An antibody Fv modelled against a Bifidobacterium AcrR-type regulator

The starting design was an antibody Fv that lay across a largely helical face of an AcrR-type transcriptional regulator from Bifidobacterium. All structures and outcomes described here were computed predictions, and none was confirmed by experiment.

Target: MPRERTDNARTRFTRHVLQDTVIKLLQTQPLQSISVKEVCQRAGINRSTFYSYYDNIQDLVADIENETLTWLDHAIATAFKTTLRADLEPVITSICQYAADNKDRVRILLSLKTDPQFQRRLISIILDYSNWQSRAQSDGADPTLANMRLLFCITGGLGLVQSWVDDGFSATPEAIAHVIYTQSLPPVLHAMAQSSAEPHGEASPRERDRHAR

Starting design: VH: DVQLQESGPSLVKPSQTLSLTCSVTGDSVTNLDLSWIRKFPGNRLEYMGYVYLNGYKLYNPSLKSRISITRDTSKNQYYLDLNSVTTEDTATYYCANELFDYWGQGTLVTVSA VL: DIVLTQSPATLSVTPGNSVSLSCRASQSLGYSLHWYQQKSHESPRLLIKAASLKGSGIPSRFSGSGSGTDFTLSINSVETEDFGMYFCQQNLHSQVTFGGGTKLEIK

Structure prediction before any mutation:
Amino acid sequence: MPRERTDNARTRFTRHVLQDTVIKLLQTQPLQSISVKEVCQRAGINRSTFYSYYDNIQDLVADIENETLTWLDHAIATAFKTTLRADLEPVITSICQYAADNKDRVRILLSLKTDPQFQRRLISIILDYSNWQSRAQSDGADPTLANMRLLFCITGGLGLVQSWVDDGFSATPEAIAHVIYTQSLPPVLHAMAQSSAEPHGEASPRERDRHAR
Amino acid sequence: DVQLQESGPSLVKPSQTLSLTCSVTGDSVTNLDLSWIRKFPGNRLEYMGYVYLNGYKLYNPSLKSRISITRDTSKNQYYLDLNSVTTEDTATYYCANELFDYWGQGTLVTVSA
Amino acid sequence: DIVLTQSPATLSVTPGNSVSLSCRASQSLGYSLHWYQQKSHESPRLLIKAASLKGSGIPSRFSGSGSGTDFTLSINSVETEDFGMYFCQQNLHSQVTFGGGTKLEIK
Repeated sequence: MPRERTDNARTRFTRHVLQDTVIKLLQTQPLQSISVKEVCQRAGINRSTFYSYYDNIQDLVADIENETLTWLDHAIATAFKTTLRADLEPVITSICQYAADNKDRVRILLSLKTDPQFQRRLISIILDYSNWQSRAQSDGADPTLANMRLLFCITGGLGLVQSWVDDGFSATPEAIAHVIYTQSLPPVLHAMAQSSAEPHGEASPRERDRHAR
Repeated sequence: DVQLQESGPSLVKPSQTLSLTCSVTGDSVTNLDLSWIRKFPGNRLEYMGYVYLNGYKLYNPSLKSRISITRDTSKNQYYLDLNSVTTEDTATYYCANELFDYWGQGTLVTVSA
Repeated sequence: DIVLTQSPATLSVTPGNSVSLSCRASQSLGYSLHWYQQKSHESPRLLIKAASLKGSGIPSRFSGSGSGTDFTLSINSVETEDFGMYFCQQNLHSQVTFGGGTKLEIK
């Protein structure tokens, strides 16, 4: 069967409809209880069409996961190429904004009941990029300890995003990203940002708000 | 569009220094960390090293005493120097970015008396 | 150094058949294993990133799987342009390493 005629508008629409359908079903039932028949009935797509794209429901969910991780990888790679020496807070903000714009998908994918390997894959992607950034800023410090610190920050940030998802996205994406970013700064860099900012640079939003109280 | 192109001598005598240039177009070397990789006869790939934007250098330990990677921002180029070469350094040499999604075309260097 | 062992060294296949290429790591990589294709007289090309994410413009017949120490590149219905060298690569730590490669050739 043709694997992919598959980046034309017809195939993207069909995949989108199937993906949205299974995300909706996963809100109320476990992956193991979802049948191809049920997905096809709700999507208005016959089974032969489903099987032209996917072997089973797990394959459909894997496609959703891969699309999400591909987006994440692209967002980080683009920022890495254009802002390598710059503040990574805008990158984290765009990731948080994606979560806010894709609430149902993100809720399902971050659920350990759906696929616990998704979070490990996500952490691996972020860790790969963060290692490059950390080494560029670490001045050759112990790579093992630097890697442990990065993993702590990545898992902590993911935990904050999970809590934010669970509370219904109550904070703004910018607020979540700001917390993740500031808690991920190396101790020396964080201390310098708090205490030694130039008067021009001291106008950062978080320092200005503190003085205005 | 980032493009990378290696250049340098195709033949180097044993004990000499191999000097190669990687020319970058479509972006600035102030925005890229560049790696050097070589492919031996027999198709084995070996990572050689790179230079961070802050000047810190990360070299393969097997090459540490012989290798130098530098850059020139005014010419938008990276350089590889490999000292004291032997016939075992015969390889095709590539430059690539740190994400390994941009590669040069490669340049074959033969080390022979 | 993290050693990547690829097998088989050479794989002969008739176009239209499916194949799997193996990469085994000496230490756990989580999902941080990448696959490259190098055709004759070409530079390496990223195929698969982070064990299973296809690179830009990579045909759907290519897929990656695995985690930890065991990784697989699968090619469904091999096409004539697929023949060449395939390398796995890791850069999780400061010591970037490549596998020894698998040559995919026509049977």

Residues are numbered sequentially along each chain, not by an antibody scheme; those labelled VH or VL belong to the binder, and all others to the target. VH CDR-H2 sat against Arg85, Trp132, Arg135 and Ala136, with CDR-H3 beside Phe80 and Lys81. VL CDR-L1 followed the helix from Gln117 to Asp128, while CDR-L2 and the adjoining framework met Leu69, Asp73 and Ile125. Each mutant was built on the running best and compared with it.

The first mutant combined VH p.Tyr52Glu with VL p.Lys49Arg. The tyrosine had packed against Arg135 and Ala136 and hydrogen-bonded to Arg135; the lysine had formed a salt bridge with Asp73 and a hydrogen bond with Tyr129. Predicted affinity was essentially unchanged, and the starting design was retained. VH Glu52 touched only Ala136, whereas VL Arg49 kept the lysine's partners and added a salt bridge to Asp128. A gain on one chain may have offset a loss on the other.

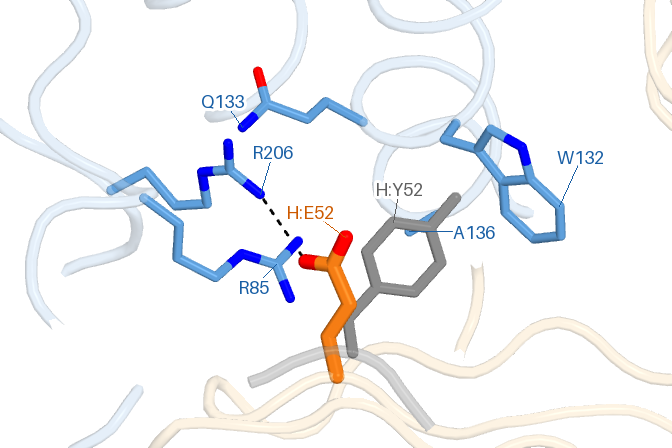
VH p.Tyr52Glu near Trp132 and Ala136, with the old binder overlaid on the new pose, the old side chain gray, the new one orange and target residues blue. In every panel, a dashed line is a polar contact in that particular model; the text goes by what most predictions agree on, which may be fewer bonds.

VL p.Lys49Trp, tested alone, put an aromatic ring in place of the lysine that engaged Asp73 and Tyr129. The mutant ranked far lower, and no reliable binding pose emerged. Tryptophan, unlike arginine, could not preserve the salt bridge, and its rigid bulk probably fitted poorly.

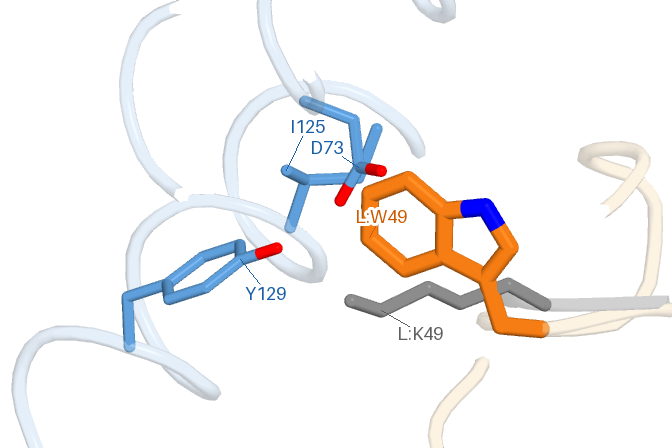
VL p.Lys49Trp overlaid on the earlier pose beside Asp73, Ile125 and Tyr129.

VH p.Asn54Met was paired with VL p.Leu53Asp. The asparagine had hydrogen-bonded to the Ala136 backbone, and the leucine had rested against Leu69 and Ile125. Predicted affinity decreased sharply, leaving the placement of the Fv uncertain. Losing the hydrogen bond or pressing a charge against nonpolar side chains could each have been responsible.

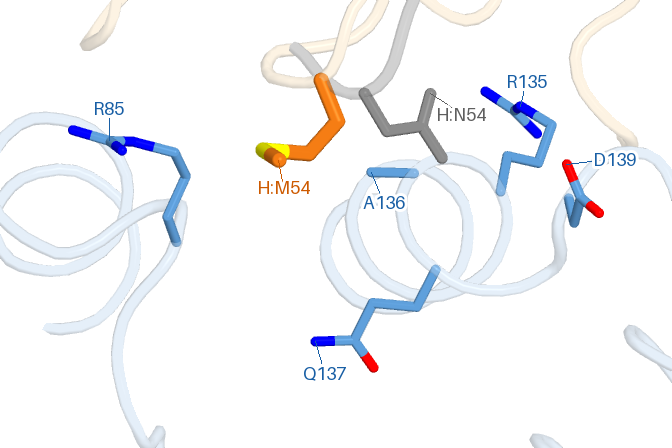
VH p.Asn54Met overlaid on the earlier pose near Arg85, Ala136 and Gln137.

In VL p.Ser32Asp, the substitution fell on a serine that hydrogen-bonded to Asp128. This mutant ranked far below the starting design and had no dependable pose. Replacing a hydroxyl donor with a carboxylate likely turned attraction to Asp128 into repulsion.

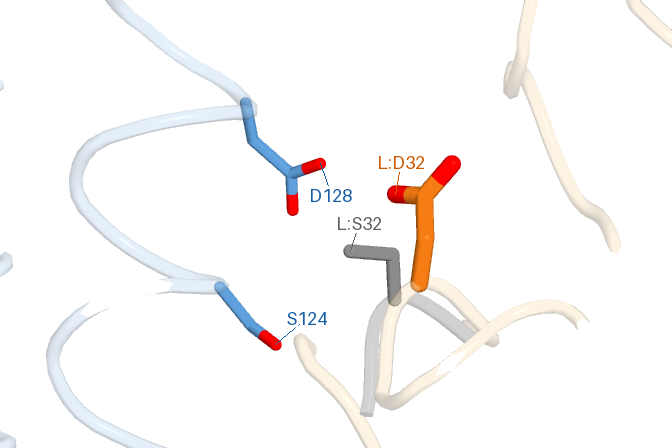
VL p.Ser32Asp overlaid on the earlier pose beside Ser124 and Asp128.

VL p.Tyr31Phe removed the hydroxyl from a tyrosine that hydrogen-bonded to Gln117 and lay against Gln117, Arg120 and Arg121. Predicted affinity increased, and the mutant became the running best. The ring kept its packing, and its backbone still bonded to Ser124. The pose shifted, adding hydrogen bonds from VH Tyr52 to the Trp132 backbone and from the CDR-L3 backbone to Arg135. Giving up the bond to Gln117 may have let the Fv settle more favorably.

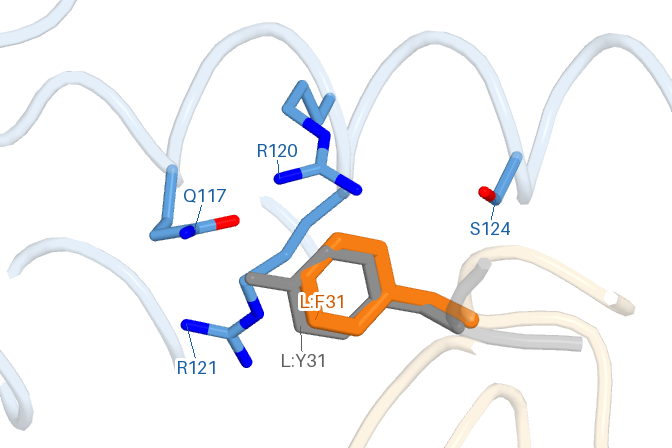
VL p.Tyr31Phe among Gln117, Arg120, Arg121 and Ser124.

Next came VH p.Glu98Ile, at a CDR-H3 glutamate that now only grazed Phe80 and Trp132. The mutant ranked far higher and took over as the running best. Isoleucine packed against Trp132. Since that contact was modest, much of the benefit probably came from removing a carboxylate from aromatic surroundings, where shedding its water would have been costly.

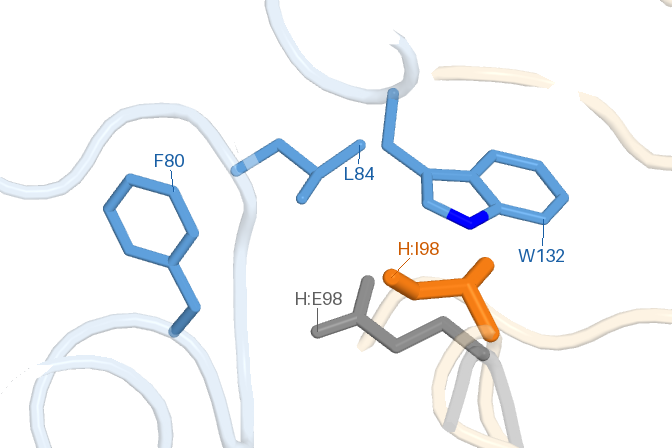
VH p.Glu98Ile with Phe80, Leu84 and Trp132.

VL p.Ala50Ser added a hydroxyl to a residue in slight contact with Ile125. The ranking held level, so the substitution was not kept. Although the pose moved, serine brushed Ile125 just as lightly, suggesting that either small residue could be accommodated.

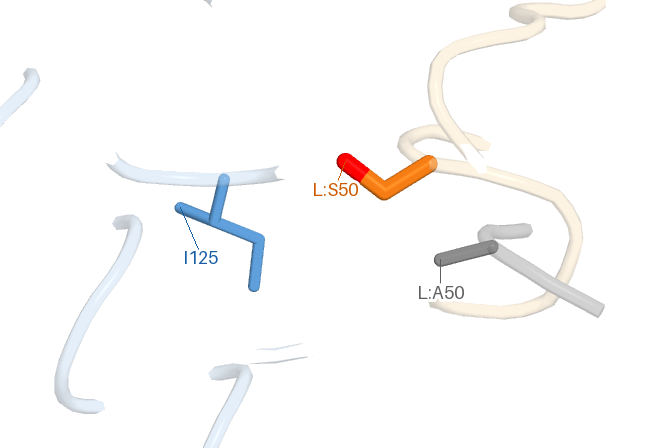
VL p.Ala50Ser beside Ile125.

Another mutant carried both VH p.Leu53Asp and VL p.Leu53Tyr. The VH leucine had scarcely reached Arg85, while the VL leucine sat against Leu69 and Ile125. Predicted affinity decreased steeply, and the complex could not be modelled with confidence. Tyrosine may have crowded the VL site, but a penalty from the VH aspartate could not be excluded.

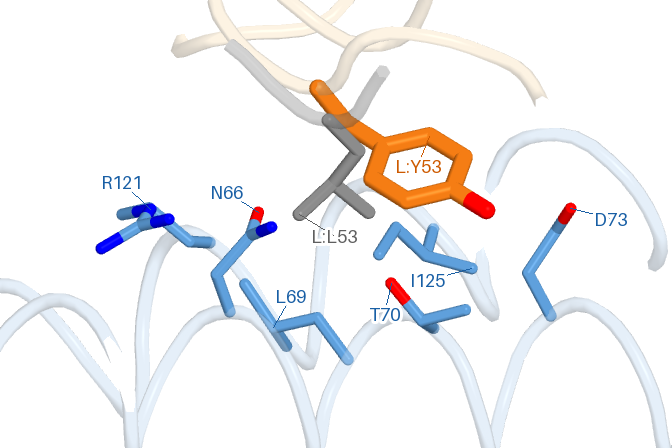
VL p.Leu53Tyr near Leu69, Asp73 and Ile125.

VH p.Asn54Asp exchanged an amide for a carboxylate at a residue that touched Arg85 and hydrogen-bonded to the Ala136 backbone. It ranked lower and was dropped. The aspartate made no lasting contact despite the nearby arginine, and in the shifted pose VH Tyr52 lost its contact with Ala136 and its bond to Trp132. The site probably needed a hydrogen-bond donor, which neither aspartate nor the earlier methionine supplied.

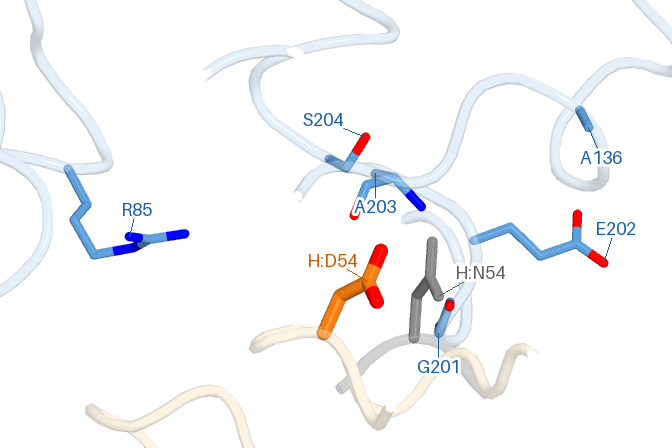
VH p.Asn54Asp with Arg85 and Ala136.

VL p.Asn91Pro altered a CDR-L3 residue that leaned on Trp132 and bonded through its backbone to Arg135. Predicted affinity stayed about the same, and the running best stood. Proline only skimmed Asp128 and Trp132, while VL Ser32 gained a hydrogen bond to Ser124. The asparagine's contacts were apparently dispensable.

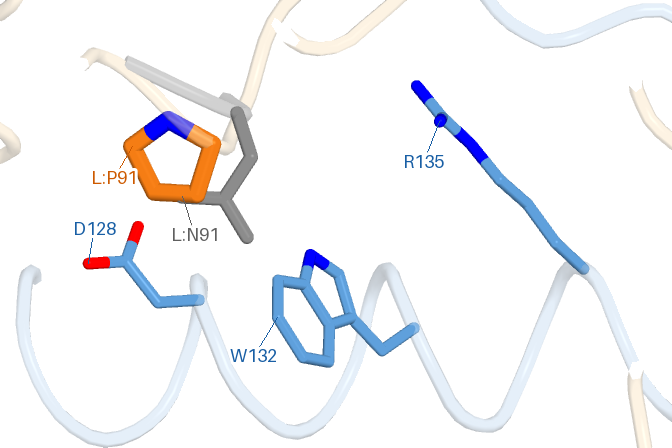
VL p.Asn91Pro near Asp128, Trp132 and Arg135.

With VH p.Leu32Phe, a ring replaced a leucine at the fringe of Lys81. This made no appreciable difference to the ranking and was not carried forward. Phenylalanine found no stable partner on the target, as might be expected at a peripheral position.

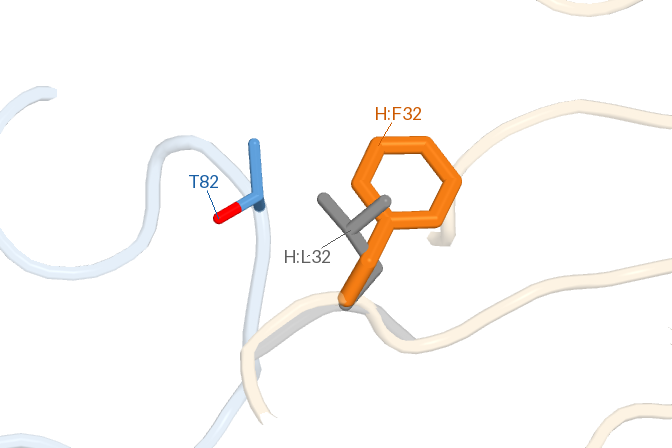
VH p.Leu32Phe near Thr82, with the old binder overlaid on the new pose.

VH p.Tyr102Leu was tested together with VL p.Leu53Val. The tyrosine had packed against and hydrogen-bonded to Lys81, and the leucine had contacted Leu69 and Ile125. The pair ranked far lower. VH Leu102 lost touch with the target, and VL Val53 met Leu69, Thr70 and Asp73 but no longer Ile125. Either change could have mattered, although every mutant that replaced VL Leu53 had fared poorly, always alongside a second substitution.

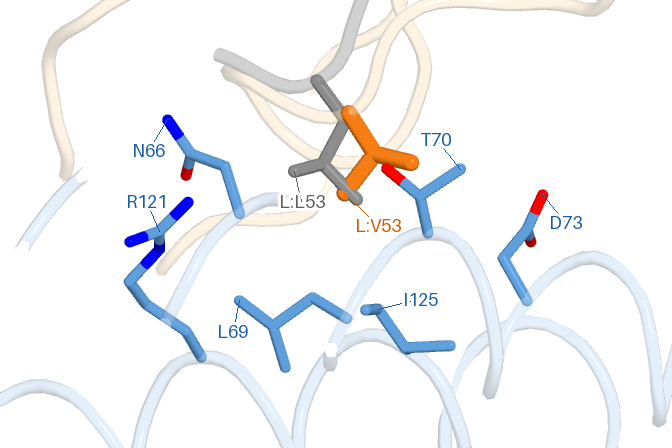
VL p.Leu53Val among Leu69, Thr70, Asp73 and Ile125.

VH p.Leu99Ile moved the branch point of a side chain lying against Ala77 and Tyr129. The result was a comparable ranking, and leucine was retained. Isoleucine kept both contacts, so nonpolar character seemed to matter more than exact shape.

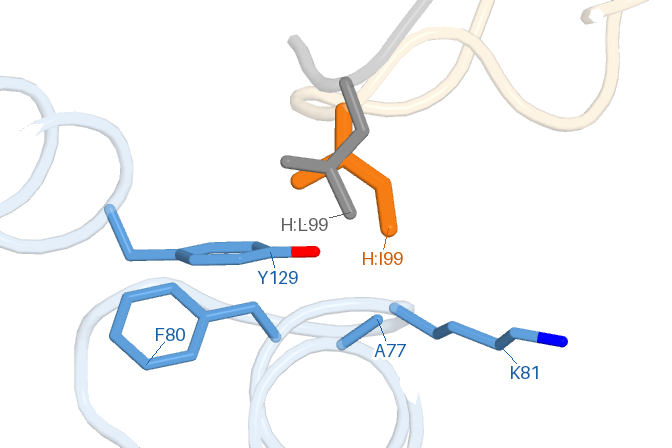
VH p.Leu99Ile with Ala77, Phe80, Lys81 and Tyr129.

VH p.Asn97Lys and VH p.Ile98Leu changed adjacent residues, of which the asparagine had no persistent target contact and the isoleucine packed against Trp132. Predicted affinity hardly moved, and neither was adopted. In a shifted pose, the lysine grazed Phe80 and Lys81, while the leucine made no consistent contact. This supported the idea that removing the glutamate at VH position 98 had mattered more than any particular packing.

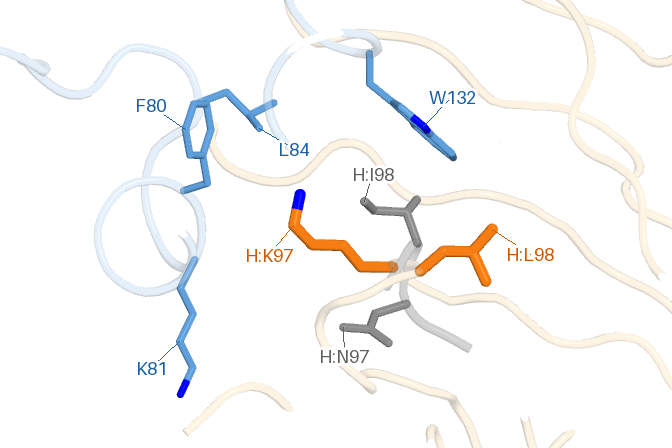
VH p.Asn97Lys and VH p.Ile98Leu near Phe80, Lys81, Leu84 and Trp132.

VH p.Asn97Thr, at the same noncontacting asparagine, was combined with VL p.Ser32Asp, at the serine bonded to Asp128. Predicted affinity decreased greatly, and no credible pose was found. Because the VL substitution had done the same alone, repulsion from Asp128 was the likeliest cause.

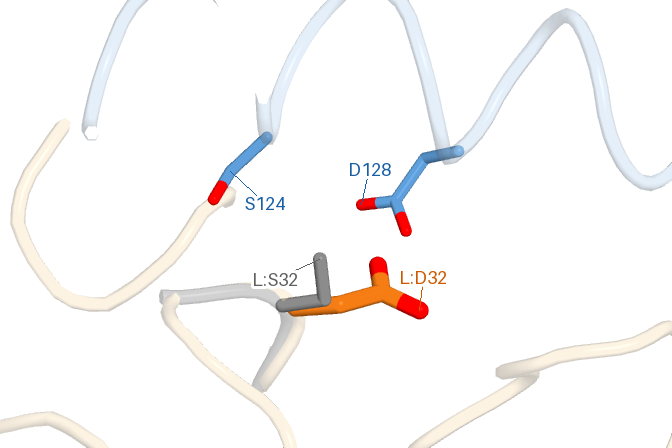
VL p.Ser32Asp overlaid on the earlier pose next to Ser124 and Asp128.

VH p.Leu53Tyr and VH p.Tyr56His both lay in CDR-H2, where the leucine had made marginal contact with Arg85 and the tyrosine had rested on Arg135. The mutant ranked higher and became the running best. VH Tyr53 packed against Arg85 and hydrogen-bonded to Gln133 and Gln137, while VH His56 touched Ala136 and bonded to the backbone of Arg135 and Ser138. VH Asp33 also gained a salt bridge to Arg85, although VH Tyr102 left Lys81. The added polar contacts plausibly explained the gain, but neither substitution could be credited separately.

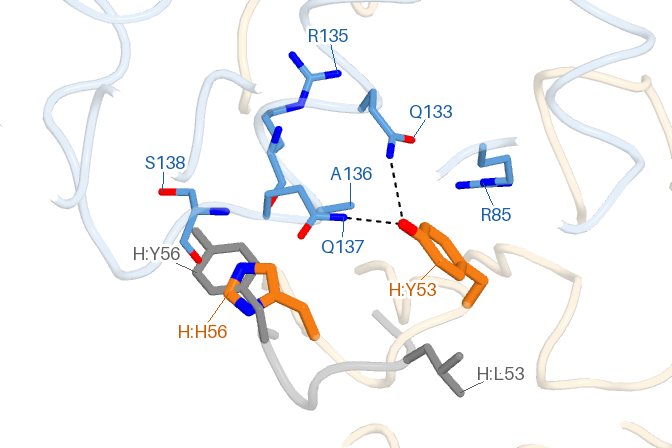
VH p.Leu53Tyr and VH p.Tyr56His with Arg85, Gln133, Arg135, Ala136, Gln137 and Ser138.

That mutant was the best overall, ranking far above the starting design with a confidently predicted interface. It carried VL p.Tyr31Phe, VH p.Glu98Ile, VH p.Leu53Tyr and VH p.Tyr56His.

Final design: VH: DVQLQESGPSLVKPSQTLSLTCSVTGDSVTNLDLSWIRKFPGNRLEYMGYVYYNGHKLYNPSLKSRISITRDTSKNQYYLDLNSVTTEDTATYYCANILFDYWGQGTLVTVSA VL: DIVLTQSPATLSVTPGNSVSLSCRASQSLGFSLHWYQQKSHESPRLLIKAASLKGSGIPSRFSGSGSGTDFTLSINSVETEDFGMYFCQQNLHSQVTFGGGTKLEIK

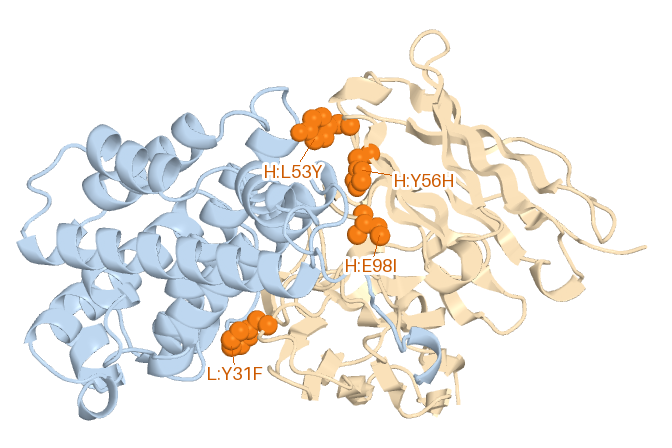
The final complex, with the target pale blue, the binder pale orange and side chains that differ from the start shown as orange spheres.

Taken together, the predictions favored nonpolar CDR-H3 residues facing Ala77, Phe80 and Trp132, with isoleucine or leucine at VH 98 and 99, although VH Ile98 itself was not among the main contacts of the final model. Around Arg85 and the stretch from Gln133 to Ser138, they favored hydrogen-bonding side chains: asparagine at VH 54, and tyrosine at VH 53 together with histidine at VH 56. On the light chain, they favored phenylalanine at VL 31 against Arg120 and Arg121, serine at VL 32 facing Asp128, a positive charge at VL 49 facing Asp73 and, less certainly, leucine at VL 53 against Leu69 and Ile125. The choices they disfavored most clearly were a carboxylate at VL 32, VH 54 or VH 98, and tryptophan at VL 49.